Mutating a minibinder against a YodL-like protein

The starting design is a helical minibinder of 91 residues that rests its first three helices against a YodL-like protein from Bacillota. Every structure and outcome here is a computed view of the interface, not a lab result.

Target: MNGIQIKNNLILYYGNTAGYIDKGRAIVDPMFQNKELSAYLTENKGLELEWRNGTFSCLAEGKLDTEGNLQVLKRCRIHQLKPNTDIMMRFIGYDELTEQFGEPDPANYRIVYDGEVETNDLEELFAKFNLDDPPGYEGHSLSMSDIVELYDEGGSTFHYVDHRGFKEISFQPPEQELHQGPAMNM

Starting binder: MSEKVREEVQRAIEELFDKFDKKEYYDLWRSEAFVDALREMRKIIAELFQEVDEAEDEEEIEEVMDRYLDRIEELLEKAVEKFLEERERRR

Predicted complex (target, then binder):
Amino acid sequence: MNGIQIKNNLILYYGNTAGYIDKGRAIVDPMFQNKELSAYLTENKGLELEWRNGTFSCLAEGKLDTEGNLQVLKRCRIHQLKPNTDIMMRFIGYDELTEQFGEPDPANYRIVYDGEVETNDLEELFAKFNLDDPPGYEGHSLSMSDIVELYDEGGSTFHYVDHRGFKEISFQPPEQELHQGPAMNM
Amino acid sequence: MSEKVREEVQRAIEELFDKFDKKEYYDLWRSEAFVDALREMRKIIAELFQEVDEAEDEEEIEEVMDRYLDRIEELLEKAVEKFLEERERRR
């Protein structure tokens, strides 16, 4: 019997919203990967198939962009100040930080989480990392002075946790600085 | 000497932060009550380092550190109480 349907650009797999259609491409969560679904989407419907982590969670949350399209989930890194970083930098708002120390310096930060998330909404991520730390989270609760990185194949955006909201910042290390010899040993 | 004091102060403050890093304190770290306390804490830390620089021996340094860290702990605890009271009024 037919447990696989497409309705309103959503791909339904036996009652689960497994994926969606974007410009002739079926974006589907790998947790539903199987021959029946693959054949239906590619052979029956003629769609190009892409497996993308986090799709099921995004669809379960029902998020839409300003044009009514579903947002595609990104991956997330949480950066926190390293141990022994100047205590005066900790838990400070963006304006106060830049007045006293300048822009956030990646050299002062370490990654305490790198993984999948269930939303691209920064405030929802803040709540998640304060209420229920995901597996692999090695830092303190997400707080002011931390940096939320959202990334995919197109690159990263970096968001400083401010007192109210987030400040998008430039947080990538500069292009390689060559003040030592070549990396000849490797 | 100055680096040792800085490390010890940092460790003590991190322990205080761990004390408040709990689910029951959701939204604490962005609340006005706690943010105001954190700003005051940074001023107190600056005073601590100044007095440590003026201290004559290790016993005086330890006394100064104990006094200022107690002050910081009391400040943060009061801010947590204020936060919880404000949260109850909004619920």

On binder helix 1, Q10 and I13 lie against target I87, E14 pairs with target R90, and F17 meets target F91. Helix 2 sets Y26, W29 and R30 on the surface around target F126 and N130. From helix 3, R42 and I45 reach the target stretch from I87 to I92. Each trial mutates the template, meaning the best design so far.

Trial 1 is F17L, and predicted affinity is similar to the template's. Leucine on helix 1 leans on target F91 as phenylalanine does, suggesting that this contact needs a nonpolar side chain more than an aromatic ring. A tie leaves the template unchanged.

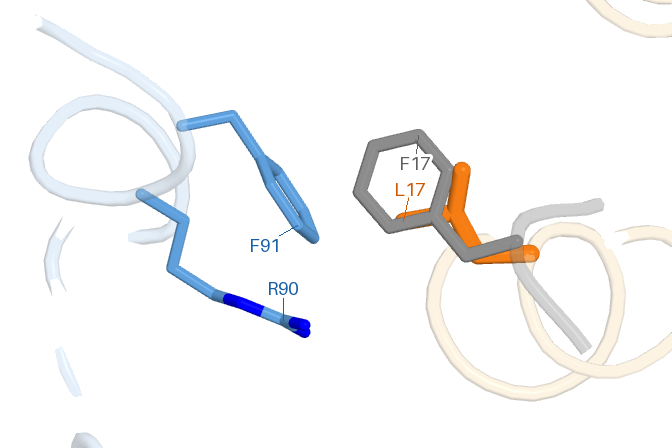
F17L beside target R90 and F91, with the old side chain gray, the new one orange and target residues blue. The close-ups each come from a single predicted structure, whose polar contacts are dashed; the text goes by what most predictions agree on, which may be fewer bonds.

With R30T in trial 2, modelled binding gets worse. The helix 2 arginine forms a salt bridge with target E123, lies against F126, and hydrogen bonds to the target backbone at D162, H163 and G165. Threonine keeps only the F126 contact, and the binder shifts. A short, neutral side chain probably cannot span this polar site.

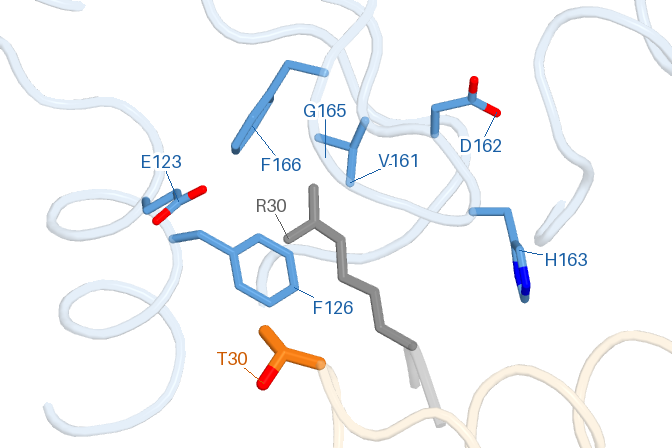
R30T with target E123, F126, D162, H163 and G165.

Carrying R42M in trial 3, the design is expected to bind more weakly than the template. On helix 3, arginine fits against target M88 and I92 and hydrogen bonds to the backbone of target R90 and F91. Methionine cannot donate those bonds, a plausible cause, but its placement is too uncertain to describe new contacts.

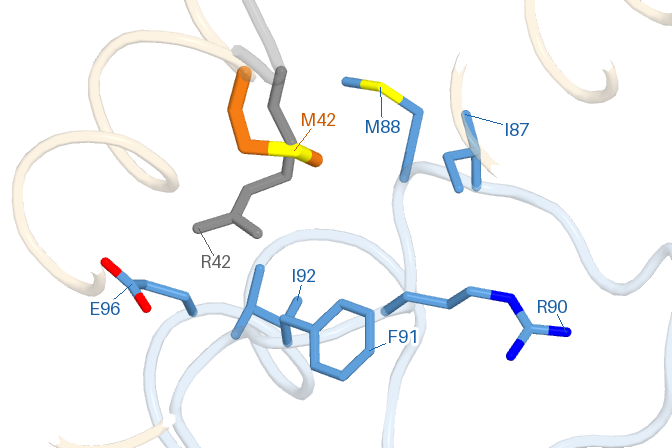
R42M among target M88, R90, F91 and I92.

Trial 4, S31T, gives similar predicted affinity. Either side chain in this binder loop only grazes target H163, so the added methyl group seems to have little to act on.

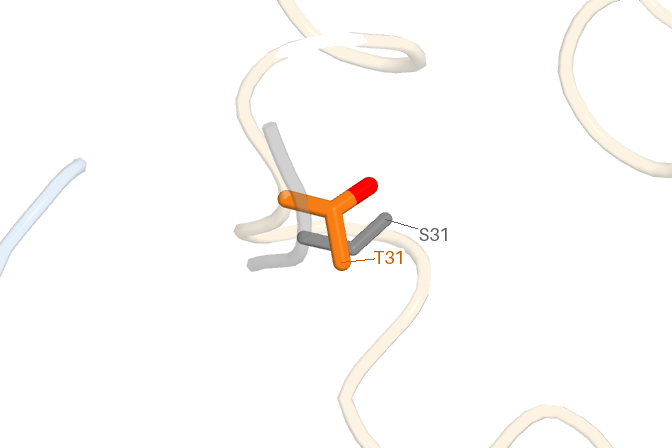
S31T, with no target residue near enough to draw.

As for E14V in trial 5, computed binding stays where it was. The salt bridge from helix 1 to target R90 disappears, and valine just brushes target I87. The charge pair may be worth little, as is common where water competes for both partners.

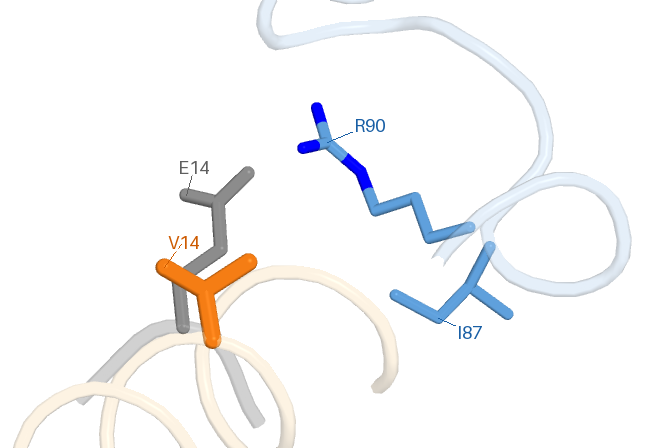
E14V beside target I87 and R90.

With D21L in trial 6, the design is predicted to bind about as well as the template. This loop aspartate hydrogen bonds to the side chain and backbone of target S141, while leucine makes only light contact with target F91. Those bonds appear dispensable, though a new contact between binder W29 and target M144 may compensate.

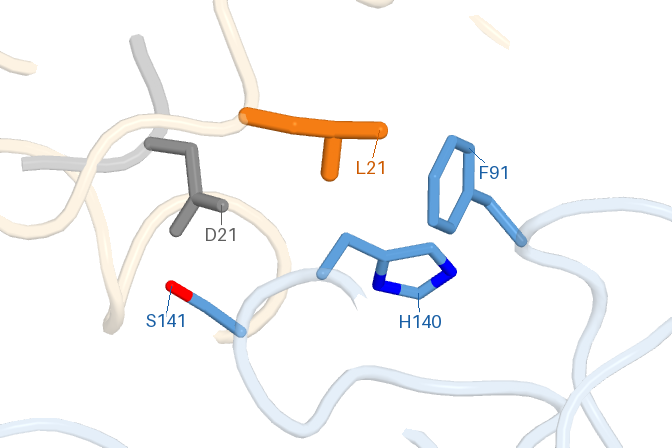
D21L near target F91, H140 and S141.

Trial 7 is Y25L, and predicted affinity is higher. Neither tyrosine nor leucine at this helix 2 position touches the target consistently, so the contacts do not explain the gain. An effect on how the helix sits within the binder is one guess. Y25L joins the template.

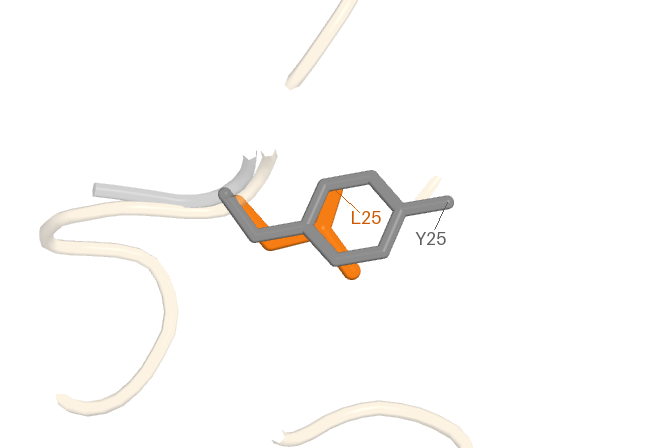
Y25L, with no target residue close enough to show.

With R30H in trial 8, modelled binding gets much worse. Histidine still touches target F126, but the salt bridge to target E123 becomes a hydrogen bond, and the bonds to the target backbone vanish. The binder shifts, and new salt bridges elsewhere do not rescue it. As with threonine, arginine's reach and charge seem to be what is missing.

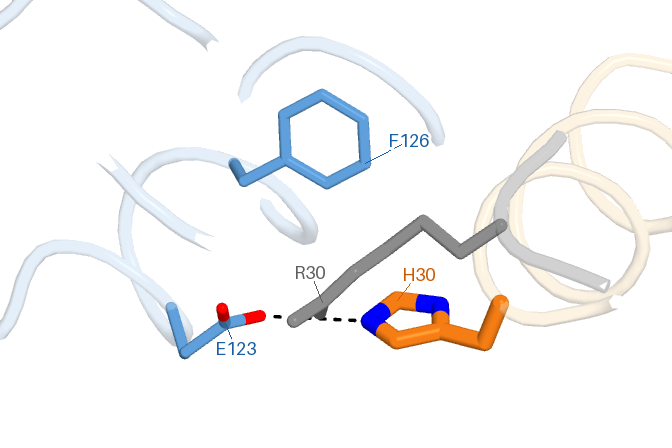
R30H with target E123 and F126, the old binder overlaid on the new pose.

Carrying Y26F in trial 9, the design is expected to bind much like the template. Both rings on helix 2 cover target F126, A127, N130 and L131, which suggests that the ring does the work and the hydroxyl is optional.

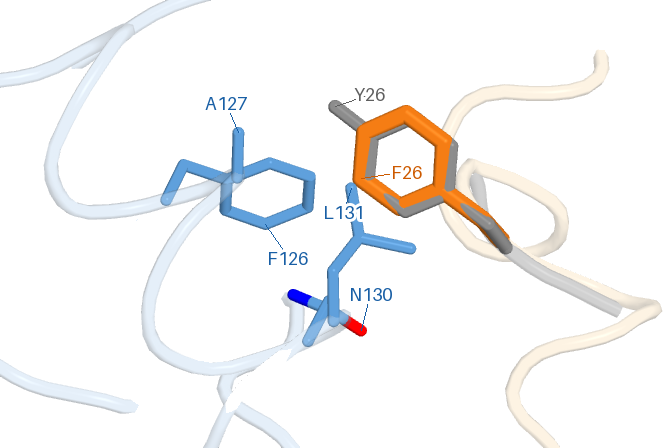
Y26F against target F126, A127, N130 and L131.

Trial 10, R6N, gives much higher predicted affinity. Arginine, early in helix 1, has no lasting target partner, whereas asparagine hydrogen bonds to the backbone of target T85 and I87. Its short amide probably suits that backbone and pins this end of the helix. Elsewhere, binder I13 moves from target I87 to F91, binder K22 pairs with target D133, and binder W29 picks up target F126. The template now carries R6N/Y25L.

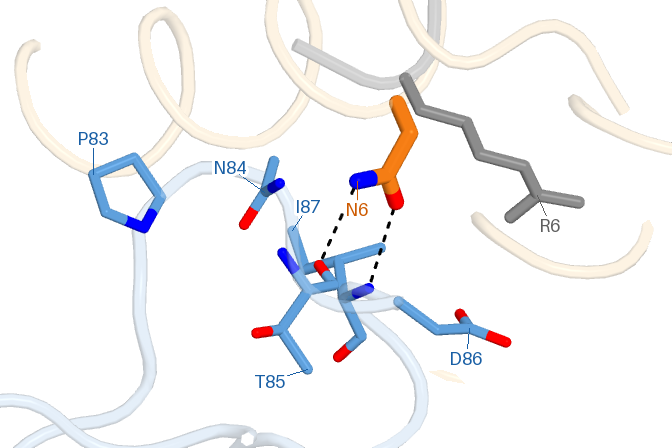
R6N along target P83 to I87, the old binder overlaid on the new pose.

When it comes to E88A in trial 11, computed binding holds steady. This helix 4 position has no stable target contact with either residue, so there is presumably little at stake.

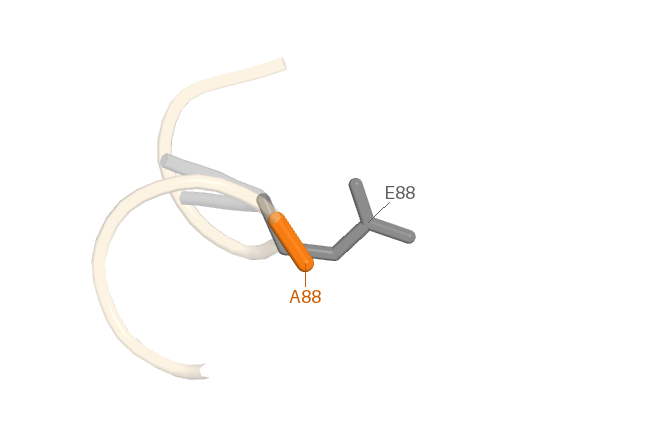
Binder mutation E88A, with no target residue in drawing range.

With V35I in trial 12, the design is predicted to bind about as tightly as the template. Valine on helix 3 skims target H163, and isoleucine also reaches target M144, apparently too lightly to matter.

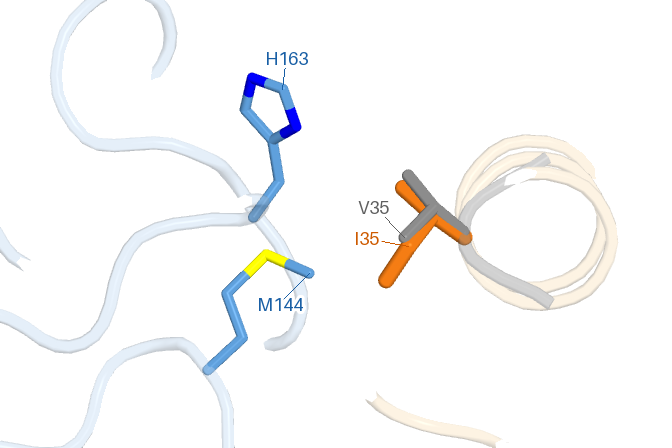
V35I near target M144 and H163.

Trial 13 is F17Y, and predicted affinity is far lower. Phenylalanine rests on target F91, but tyrosine gives that up for glancing contacts with target N130 and S141. Binder Q10 also loses target I87, and binder E14 loses target R90. Since leucine is tolerated on an earlier template, the likely trouble is the hydroxyl, which adds length and polarity at a nonpolar contact.

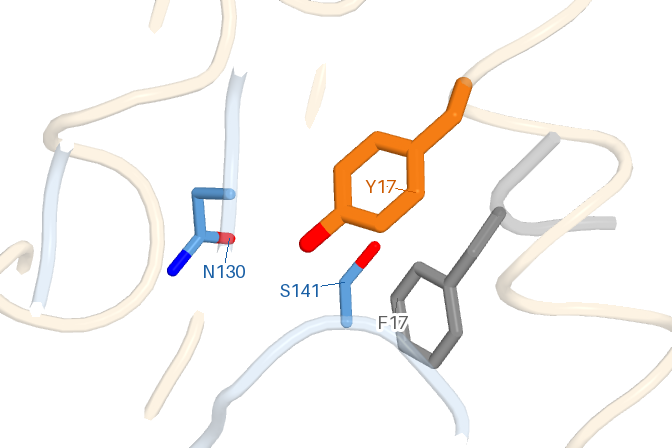
F17Y with target N130 and S141, the old binder overlaid on the new pose.

With E32D in trial 14, modelled binding is about unchanged. In this template the helix 3 glutamate hardly meets target R164, while aspartate forms a salt bridge with it. As at binder position 14, a charge pair seems to count for little.

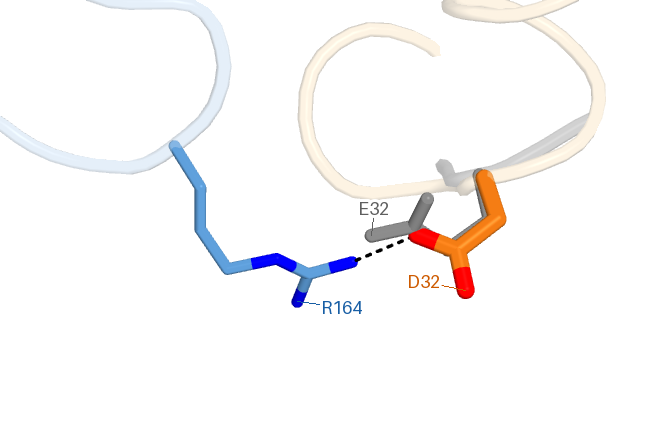
E32D beside target R164.

Carrying K23E in trial 15, the design is expected to be a weaker binder than the template. Both side chains on helix 2 only brush target L131, and binder I45 loses its contact with target I87. The local contacts do not explain the drop, though a negative charge may be unwelcome in the region of target D133.

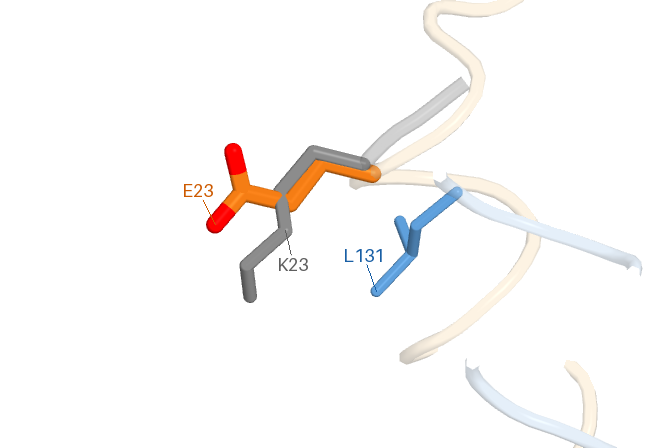
K23E beside target L131.

Trial 16, E3T, leaves predicted affinity similar. Near the start of helix 1, glutamate and threonine each make marginal contact with target N84, so neither charge nor length appears important here.

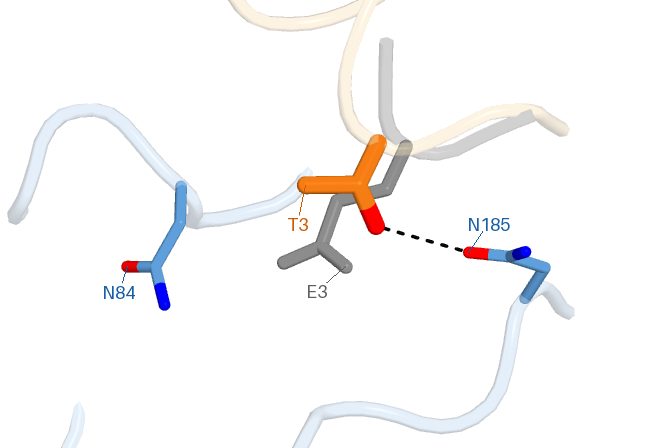
E3T near target N84 and N185.

As for Q10R in trial 17, computed binding gets worse. Glutamine on helix 1 lies against target I87 and hydrogen bonds to the backbone of target P83 and T85. Arginine rests against P83 and I87 but makes neither bond, and binder I45 loses target I87. This target loop again seems better served by a neutral amide.

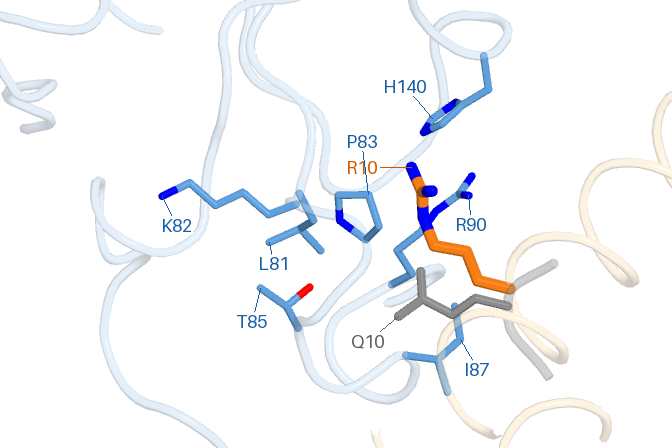
Q10R with target P83, T85, I87 and their neighbours.

With A46V in trial 18, the design is predicted to bind far more weakly than the template. Alanine on helix 3 just reaches target M88, while valine holds no consistent target contact. Binder N6 loses its bond to target T85, binder W29 its bond to target N130, and binder M41 its contact with target F91. These scattered losses suggest that the bulkier, branched residue disturbs how the helices sit.

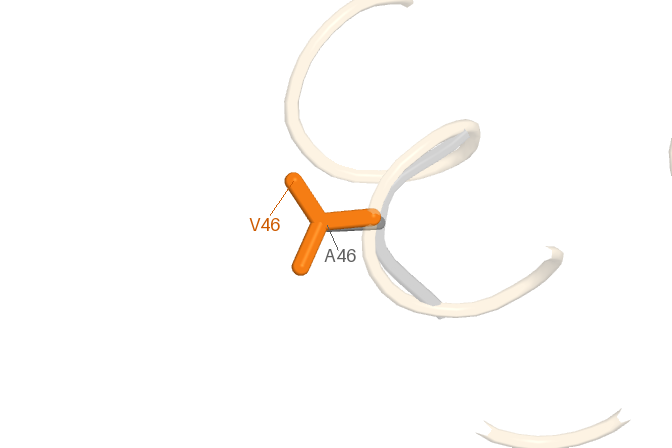
A46V, the old binder overlaid on the new pose, with no target residue near enough to draw.

The best design overall is R6N/Y25L, with a confidently modelled interface and predicted binding far better than at the start.

Final binder: MSEKVNEEVQRAIEELFDKFDKKELYDLWRSEAFVDALREMRKIIAELFQEVDEAEDEEEIEEVMDRYLDRIEELLEKAVEKFLEERERRR

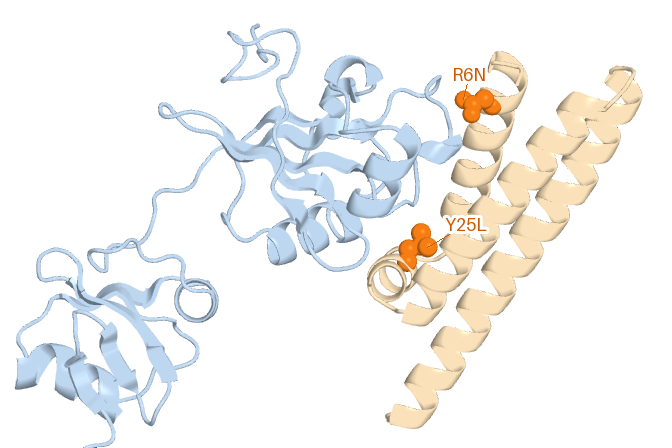
The final complex, with the target pale blue, the binder pale orange and the R6N/Y25L side chains as orange spheres.

The predictions favor a binder that hydrogen bonds to this target's backbone. That means amides at binder positions 6 and 10 for the target stretch from P83 to I87, and arginine at 42 for the backbone around target M88 and R90. Position 30 also favors arginine, which in the final model pairs with target E123 and lies against F126.

They also favor nonpolar cover. Binder I13, F17, W29, L38 and M41 gather around target F91, binder I45 and F49 meet target I87, and a ring at binder position 26 lies on the target helix from F126 to L131. Of these, only 17 and 26 are tested, accepting leucine and phenylalanine respectively. Leucine is preferred to tyrosine at 25 for reasons the contacts leave open, and the salt bridges from 14 and 32 look optional. The binder changes the predictions argue against are tyrosine at 17, valine at 46, glutamate at 23, arginine at 6 or 10, and shorter, neutral replacements for R30 or R42.